Scientist: What surface does this binder cover on its target, the EfeO-type cupredoxin-like domain-containing protein from Flavobacteriales?

Colleague: It covers a set of strands, the adjoining loops and a hydrophobic helix near the N-terminus. All structures and binding effects here come from computation, not measurement.

Scientist: The target sequence is: MKNLLITLTLLISFSSFSQDYSISVTADSRNDYKLVGIDLNGEINGLDVDLIFKNGSEIVFNVNSPGHPFVIKSQPGIGKKNILKEVQNNNISKGVVKWIPTSPGTYYYQCIKHKNMYGKIIIR

The starting design, a 68-residue minibinder with two helices, is: QSLLQMLRQAMQRLKRLMKQLKVFKKFLKKSKGKEKAQIEQVIKQIEKNMKKQMIMIMLLKIMIKMMQ

This is the structural model for those sequences.
């Protein structure tokens, strides 16, 4: 009885680290994000590339793009309009941005400062 | 929500982490500067999560055996 309870407590503590997709995000020049990782279609290694993920997946963006705050939005464009509230640590230049989307659709990653520094995120 | 279902899910998550690790290690070899440092950080995080997942799988297998 006690050993079963201890085991269940440890399992509950570990259940929150699924991390289905990881994307490395750096800035390549003043106008492009460089993305490395994997999406639903396979390997990602390119500038401002579009991404596709399965709805409900835990998507982790590991951002190191000083001067280029990385934000996930429902529409493209600079500034703070249309920022998704459900994205953890959204709108940062360095750190971990975590998203578990709940609605299929077309979203965007966007530098808050540079209009052409963006790409699509397709959730299906 | 059975223990067997939890075990299958944990094994699938580990398989996905292993696939991600392979991809990042491949691209690490071609990377420089800030990108290389960022990829190294991602690899460390993936390896940490894999270790946690391996422990969860071990514990789930023990629990299933104890219930038999």
């Amino acid at each position: 009885m006690k050993n079963l309870l201890i085991t269940l407590t440890l399992l509950i503590s570990f259940s929150s680290f699924s991390q289905d997709y990881s994307i490395s995000v750096t800035a390549d020049s003043r106008n492009d994000y460089k993305l490395v990782g994997i999406d639903l279609n396979g390997e990602i290694n390119g500038l401002d590339v579009d991404l596709i993920f399965k709805n409900g997946s835990e998507i982790v963006f590991n951002v190191n793009s000083p001067g280029h705050p990385f934000v996930i939005k429902s529409q493209p464009g600079i500034g703070k309009k249309n920022i998704l509230k459900e994205v953890q640590n959204n709108n940062i230049s360095k750190g971990v941005v975590k998203w578990i989307p709940t609605s299929p659709g077309t979203y965007y990653y966007q530098c808050i400062k540079h209009k052409n520094m963006y790409g699509k995120i397709i959730i299906r | 929500q059975s223990l067997l279902q939890m075990l299958r899910q944990a094994m699938q998550r580990l398989k996905r982490l292993m696939k991600q690790l392979k991809v990042f290690k491949k691209f690490l070899k071609k990377s420089k500067g800030k990108e290389k440092a960022q990829i190294e950080q991602v690899i460390k995080q993936i390896e940490k999560n894999m270790k946690k997942q391996m422990i969860m799988i071990m514990l789930l297998k023990i629990m299933i055996k104890m219930m038999q």

Does isoleucine in place of the binder's Leu59 weaken binding?

Colleague: No, predicted binding is about equal. Leu59, on the second helix, only grazes the target's Thr7 and Leu11, and isoleucine grazes Ile12 instead. The binder's Met63 loses target Thr7, at no evident cost. The starting design remains the parent, the best so far.

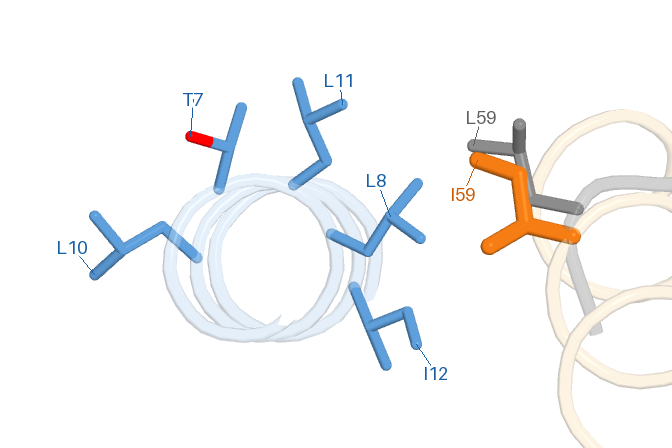
Isoleucine in place of Leu59 near target Thr7, Leu11 and Ile12, with the old side chain gray, the new one orange and target residues blue. Only one of the repeated predictions is pictured each time, with dashes for its possible hydrogen bonds; only those that persist from model to model count as bonds in the text.

Scientist: What's the effect of isoleucine in place of Leu60?

Colleague: Neutral, as modelled. Both of these similarly sized hydrophobic side chains rest against the target's Leu11. Elsewhere, the binder's Lys34 and Gln38 pick up target Asn64, without a clear benefit.

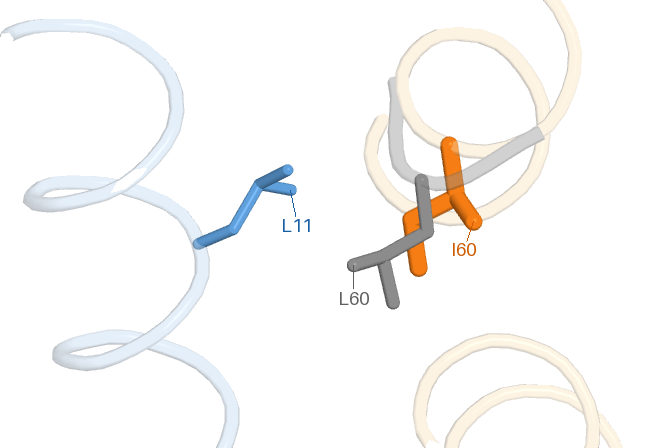
Isoleucine in place of Leu60, with target Leu11.

Scientist: Is binding better or worse with valine in place of Ile55?

Colleague: Neither, by prediction. Ile55, on the second helix, leans on the target's Phe14, and the shorter valine makes no lasting contact. That interaction seems dispensable.

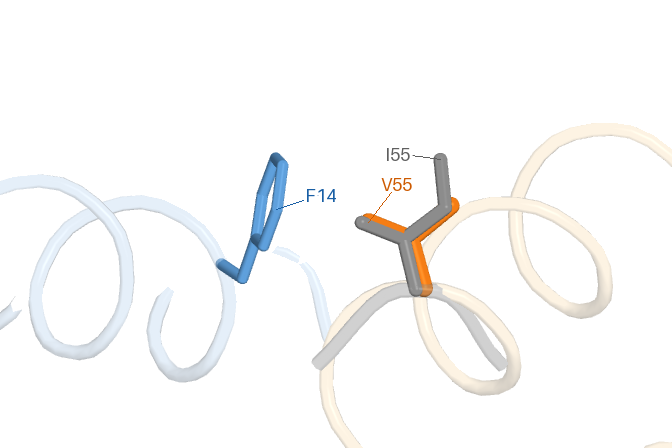
Valine in place of Ile55, with target Phe14.

Scientist: How does the variant with tryptophan in place of Met63 compare with the parent?

Colleague: It closely matches the parent's predicted affinity. Near the binder's C-terminus, methionine lies against target Thr7, Leu8 and Leu11. The larger ring meets Leu4 and Thr7, while the binder's Met6 takes up Leu8, apparently an even exchange.

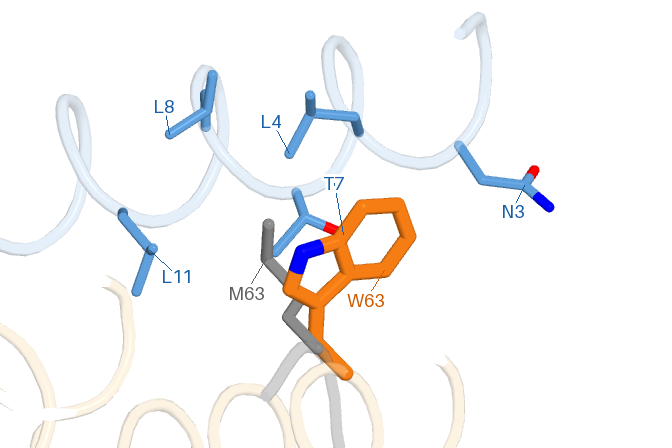
Tryptophan in place of Met63, with target Leu4, Thr7, Leu8 and Leu11.

Scientist: Would asparagine in place of Phe24 be a step backward?

Colleague: Yes, predicted binding becomes far worse. Phe24, on the first helix, covers the target's Ser22, Val36 and Gly37. With asparagine, the binder can't be placed reliably, so its new contacts are unknown. A small polar amide probably cannot replace a broad ring lying across the strands.

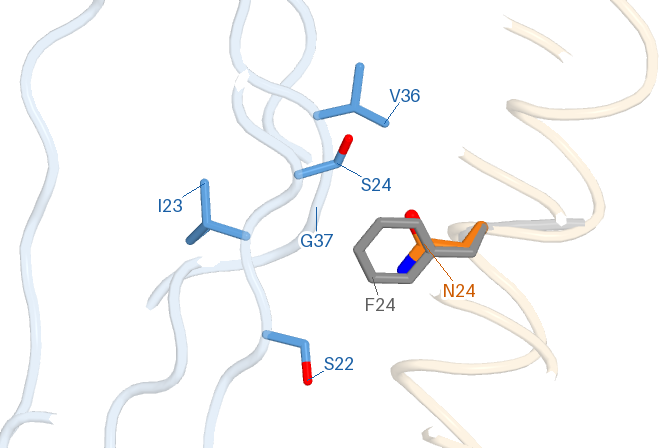
Asparagine in place of Phe24, overlaid on the parent's pose, with target Ser22, Val36 and Gly37.

Scientist: Does glutamate in place of Ile39 make the binder less effective?

Colleague: No, it is expected to be equally effective. Both touch the target's Val36 from the second helix, glutamate perhaps through its methylene groups. The binder's Phe24 and Gln38 gain contacts on the strands, while its Met56 and Met63 lose some on the target helix.

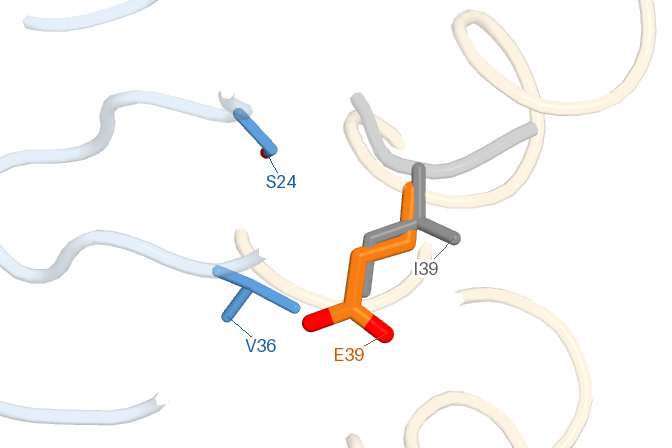
Glutamate in place of Ile39, with target Ser24 and Val36.

Scientist: What's the effect of asparagine in place of Gln9?

Colleague: Positive, in the prediction, so this variant becomes the parent. Neither amide, early in the first helix, keeps hold of the target. Elsewhere, binder Leu17 meets target Gln19, binder Glu35 meets target Val36, and binder Gln38 hydrogen-bonds to target Asn64. The effect may be indirect, but the contacts don't explain how it arises.

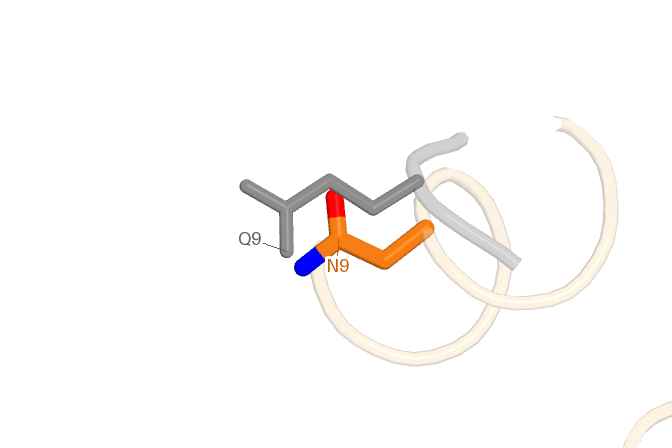
Asparagine in place of Gln9, with no target residue near enough to draw.

Scientist: Does arginine in place of Lys52 leave binding better or worse?

Colleague: Neither; computed binding is about equal. In this parent, Lys52 on the second helix lies against the target's Phe14. Arginine keeps the positive charge but only brushes Phe14 and Phe17, while the binder's Arg13 gains target Ser15.

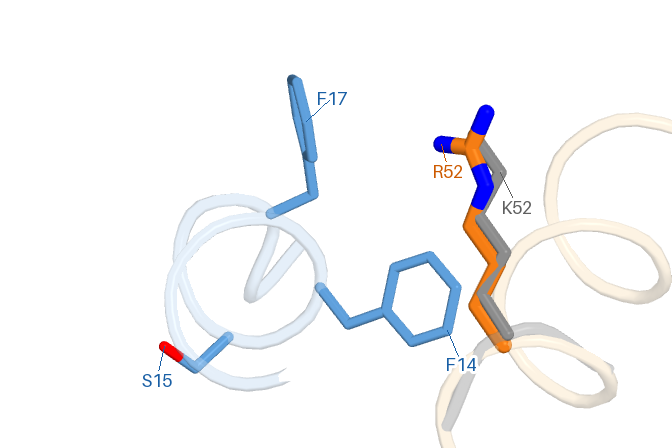
Arginine in place of Lys52, with target Phe14, Ser15 and Phe17.

Scientist: How does arginine in place of Ile55 compare?

Colleague: It falls short of the parent's predicted affinity. Ile55 no longer has a persistent target contact, and arginine makes none, but the binder's Lys52 loses target Phe14. Since valine is tolerated here, a long, charged side chain may disturb its neighbors beside the hydrophobic target helix.

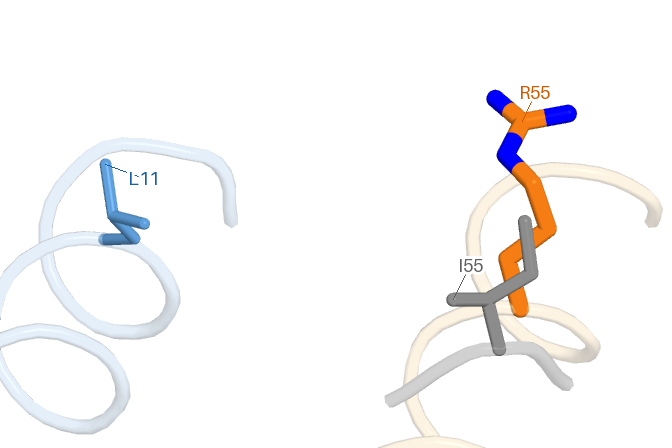
Arginine in place of Ile55, with target Leu11.

Scientist: Would serine in place of Ile39 be a step backward?

Colleague: Yes, modelled binding worsens. Serine loses the contact with target Val36 that isoleucine and glutamate both make, which suggests that reach matters here. The binder's Gln20 also loses hydrogen bonds to target Gln19 and Ser22, and new links from binder Arg13 and Arg16 to target Asp20 don't appear to compensate.

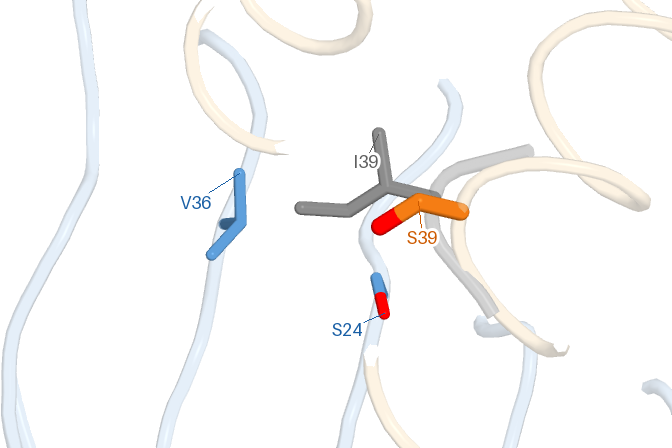
Serine in place of Ile39, with target Ser24 and Val36.

Scientist: Does methionine in place of Val42 weaken binding?

Colleague: Yes, it is predicted to. Valine, on the second helix, sits against target Ser24 and Asn62, and methionine reaches Ser22 and Ile23 as well. However, the binder's Gln38 loses target Thr26 and its hydrogen bond to Asn64, and binder Leu17 loses target Gln19. The longer side chain probably crowds a close fit.

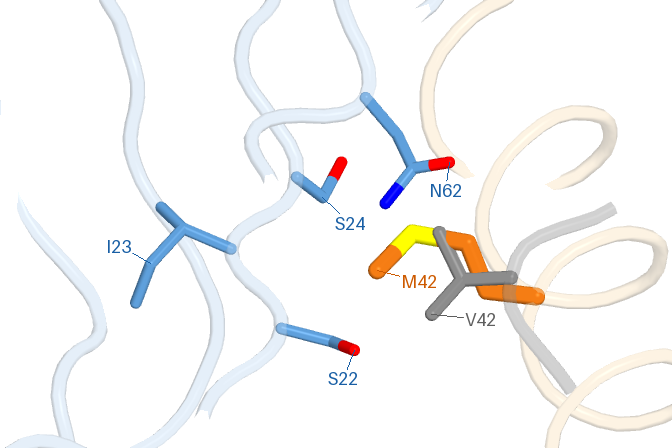
Methionine in place of Val42, with target Ser22, Ile23, Ser24 and Asn62.

Scientist: What's the effect of histidine in place of Arg16?

Colleague: Neutral, as computed. Arg16, on the first helix, forms a salt bridge with target Asp20. Histidine instead hydrogen-bonds to that residue's backbone and nestles against it and Tyr21. This may offset both the missing salt bridge and the hydrogen bonds that binder Gln20 loses to target Gln19 and Ser22.

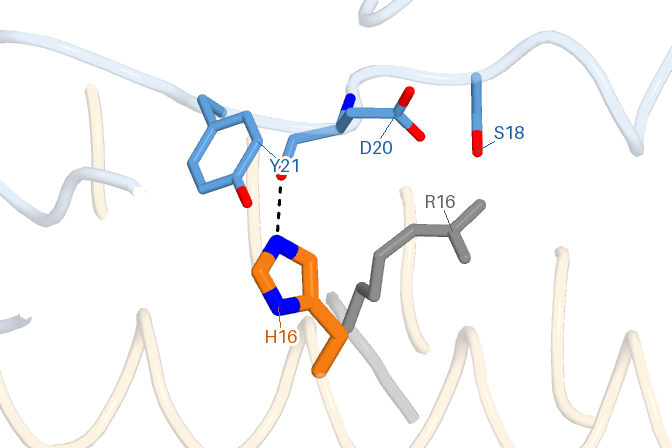
Histidine in place of Arg16, with target Ser18, Asp20 and Tyr21.

Scientist: Is binding better or worse with serine in place of Gln38?

Colleague: Better, by prediction, and this variant becomes the parent, keeping Asn9. Glutamine, on the second helix, touches target Thr26 and hydrogen-bonds to Asn64 and the Asn62 backbone. Serine keeps only that backbone bond but adds bonds to target Ser24 and the Asn62 side chain. The binder's Lys34 now touches target Pro66 and bonds through backbone to Asn64, though binder Lys26 and Glu35 lose some packing. A small hydroxyl probably lets the helix settle against these polar strands.

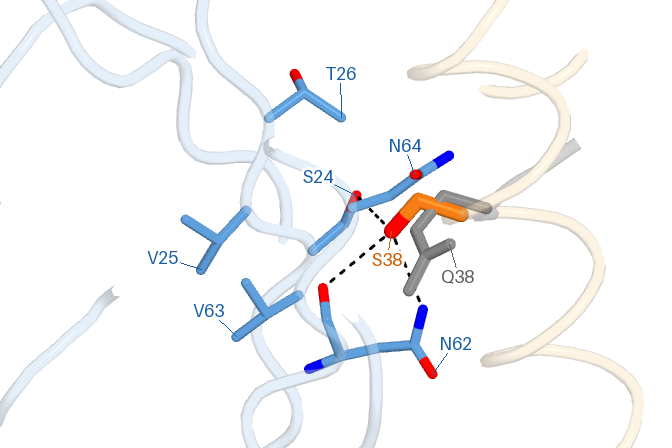
Serine in place of Gln38, with target Ser24, Thr26, Asn62 and Asn64.

Scientist: How does leucine in place of Met6 compare?

Colleague: Its expected affinity is close to the parent's. Met6, near the binder's N-terminus, just skims target Leu11, so little is lost when leucine makes no regular contact. Target Ile38 also trades binder Val23 for binder Lys19.

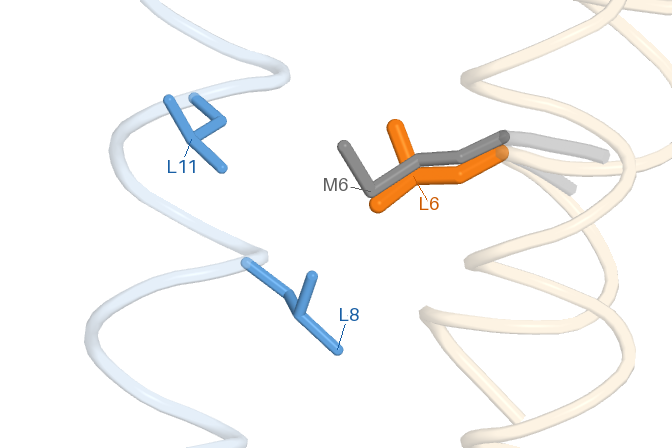
Leucine in place of Met6, with target Leu8 and Leu11.

Scientist: Would valine in place of Arg13 be a step backward?

Colleague: No, the prediction is more like standing still. From the first helix, arginine only grazes Ser18 in a target loop. Valine sits against it more firmly, but neither that contact nor the charge seems to count for much.

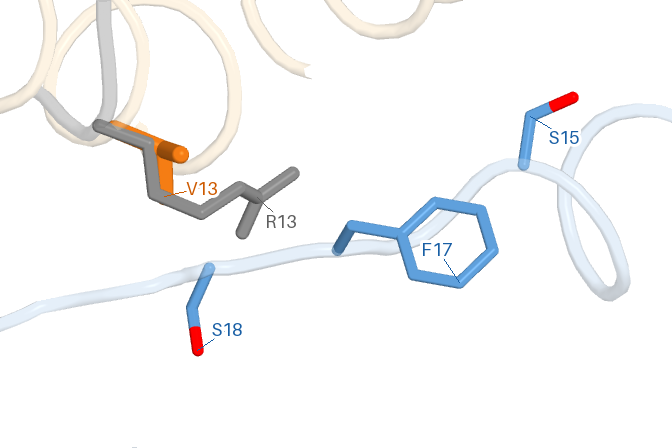
Valine in place of Arg13, with target Ser15, Phe17 and Ser18.

Scientist: Does lysine in place of Leu59 make the binder less effective?

Colleague: No, equally effective, as modelled. Neither residue engages the target consistently, which probably explains why this position accepts a charge as well as isoleucine. Again, target Ile38 trades binder Val23 for binder Lys19.

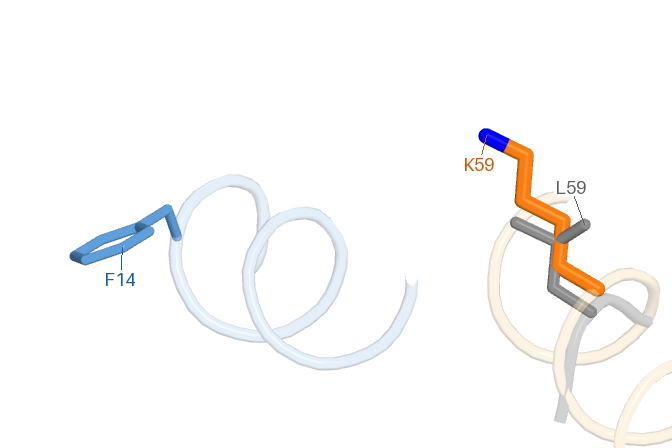
Lysine in place of Leu59, with target Phe14.

Scientist: What's the effect of alanine in place of Lys19?

Colleague: Neutral, by prediction. Both make only glancing contact with target Ile38 from the first helix, so lysine's length and charge appear unnecessary.

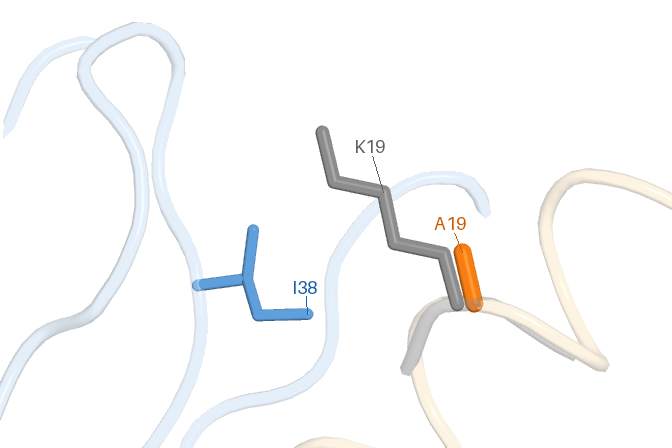
Alanine in place of Lys19, with target Ile38.

Scientist: Does histidine in place of Lys26 leave binding better or worse?

Colleague: Neither; predicted binding is about equal. Lys26, on the first helix, forms a salt bridge with target Glu43, and histidine puts nothing in its place. The pair may add little because water competes for both charges.

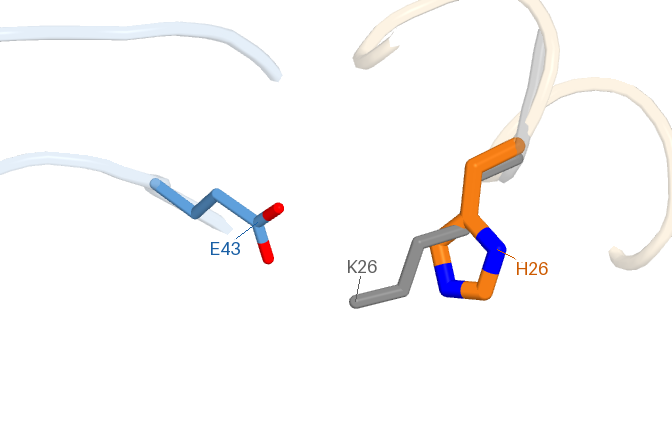
Histidine in place of Lys26, with target Glu43.

Scientist: How does lysine in place of Glu35 compare?

Colleague: It falls short of the parent in computed affinity. Glu35, on the second helix, forms a salt bridge with the target's Lys34, and the mutation puts positive charges side by side. The binder's own Lys34 loses its backbone bond to target Asn64, and binder Ser38 loses its bonds to target Asn62. Repulsion probably unsettles this stretch of helix.

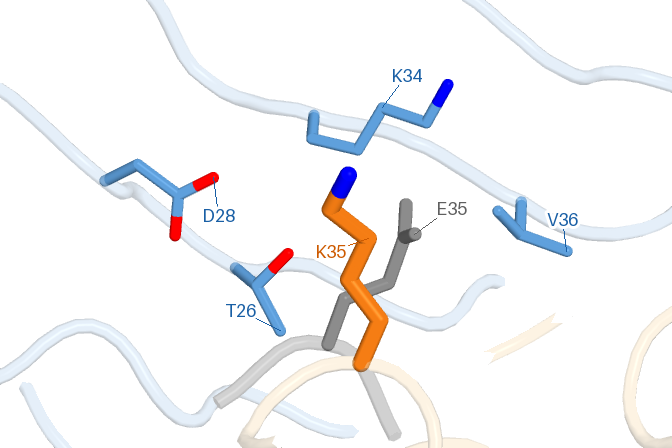
Lysine in place of Glu35, with target Thr26, Asp28, Lys34 and Val36.

Scientist: Which design comes out best overall?

Colleague: The one with asparagine in place of Gln9 and serine in place of Gln38. It is predicted to bind better than the starting design, with a confidently modelled interface.

Its sequence is: QSLLQMLRNAMQRLKRLMKQLKVFKKFLKKSKGKEKASIEQVIKQIEKNMKKQMIMIMLLKIMIKMMQ

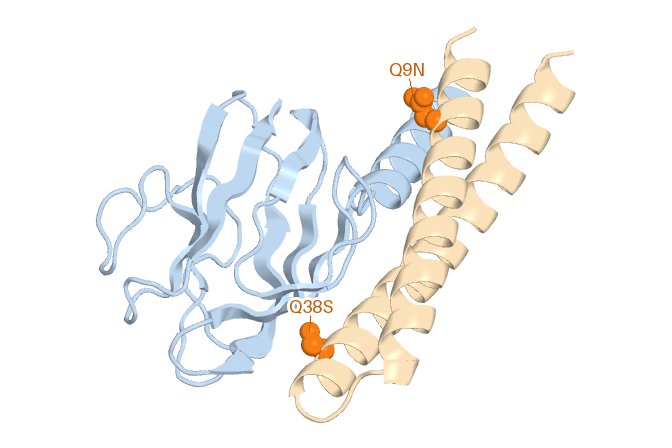
The final complex, with the target pale blue, the binder pale orange and the side chains of Asn9 and Ser38 as orange spheres.

Scientist: So what does this target want from a binder?

Colleague: The predictions favor a close fit on the strands. On the binder, that means a large hydrophobic ring at position 24 over target Val36 and Gly37, a small hydroxyl at 38 bonding to target Ser24 and Asn62, enough length at 39 to reach target Val36, and a compact residue at 42. Glutamate at 35 suits the target's Lys34. Binder Gln20 and Phe27 also make extensive contacts, though no variant tests them, and Asn9 is favored for unclear reasons.

Positions facing the target helix and loops are mostly forgiving, and the salt bridges from binder positions 16 and 26 look optional. The predictions argue against lysine at 35, serine at 39, methionine at 42, arginine at 55 and, above all, a small polar residue like asparagine at 24.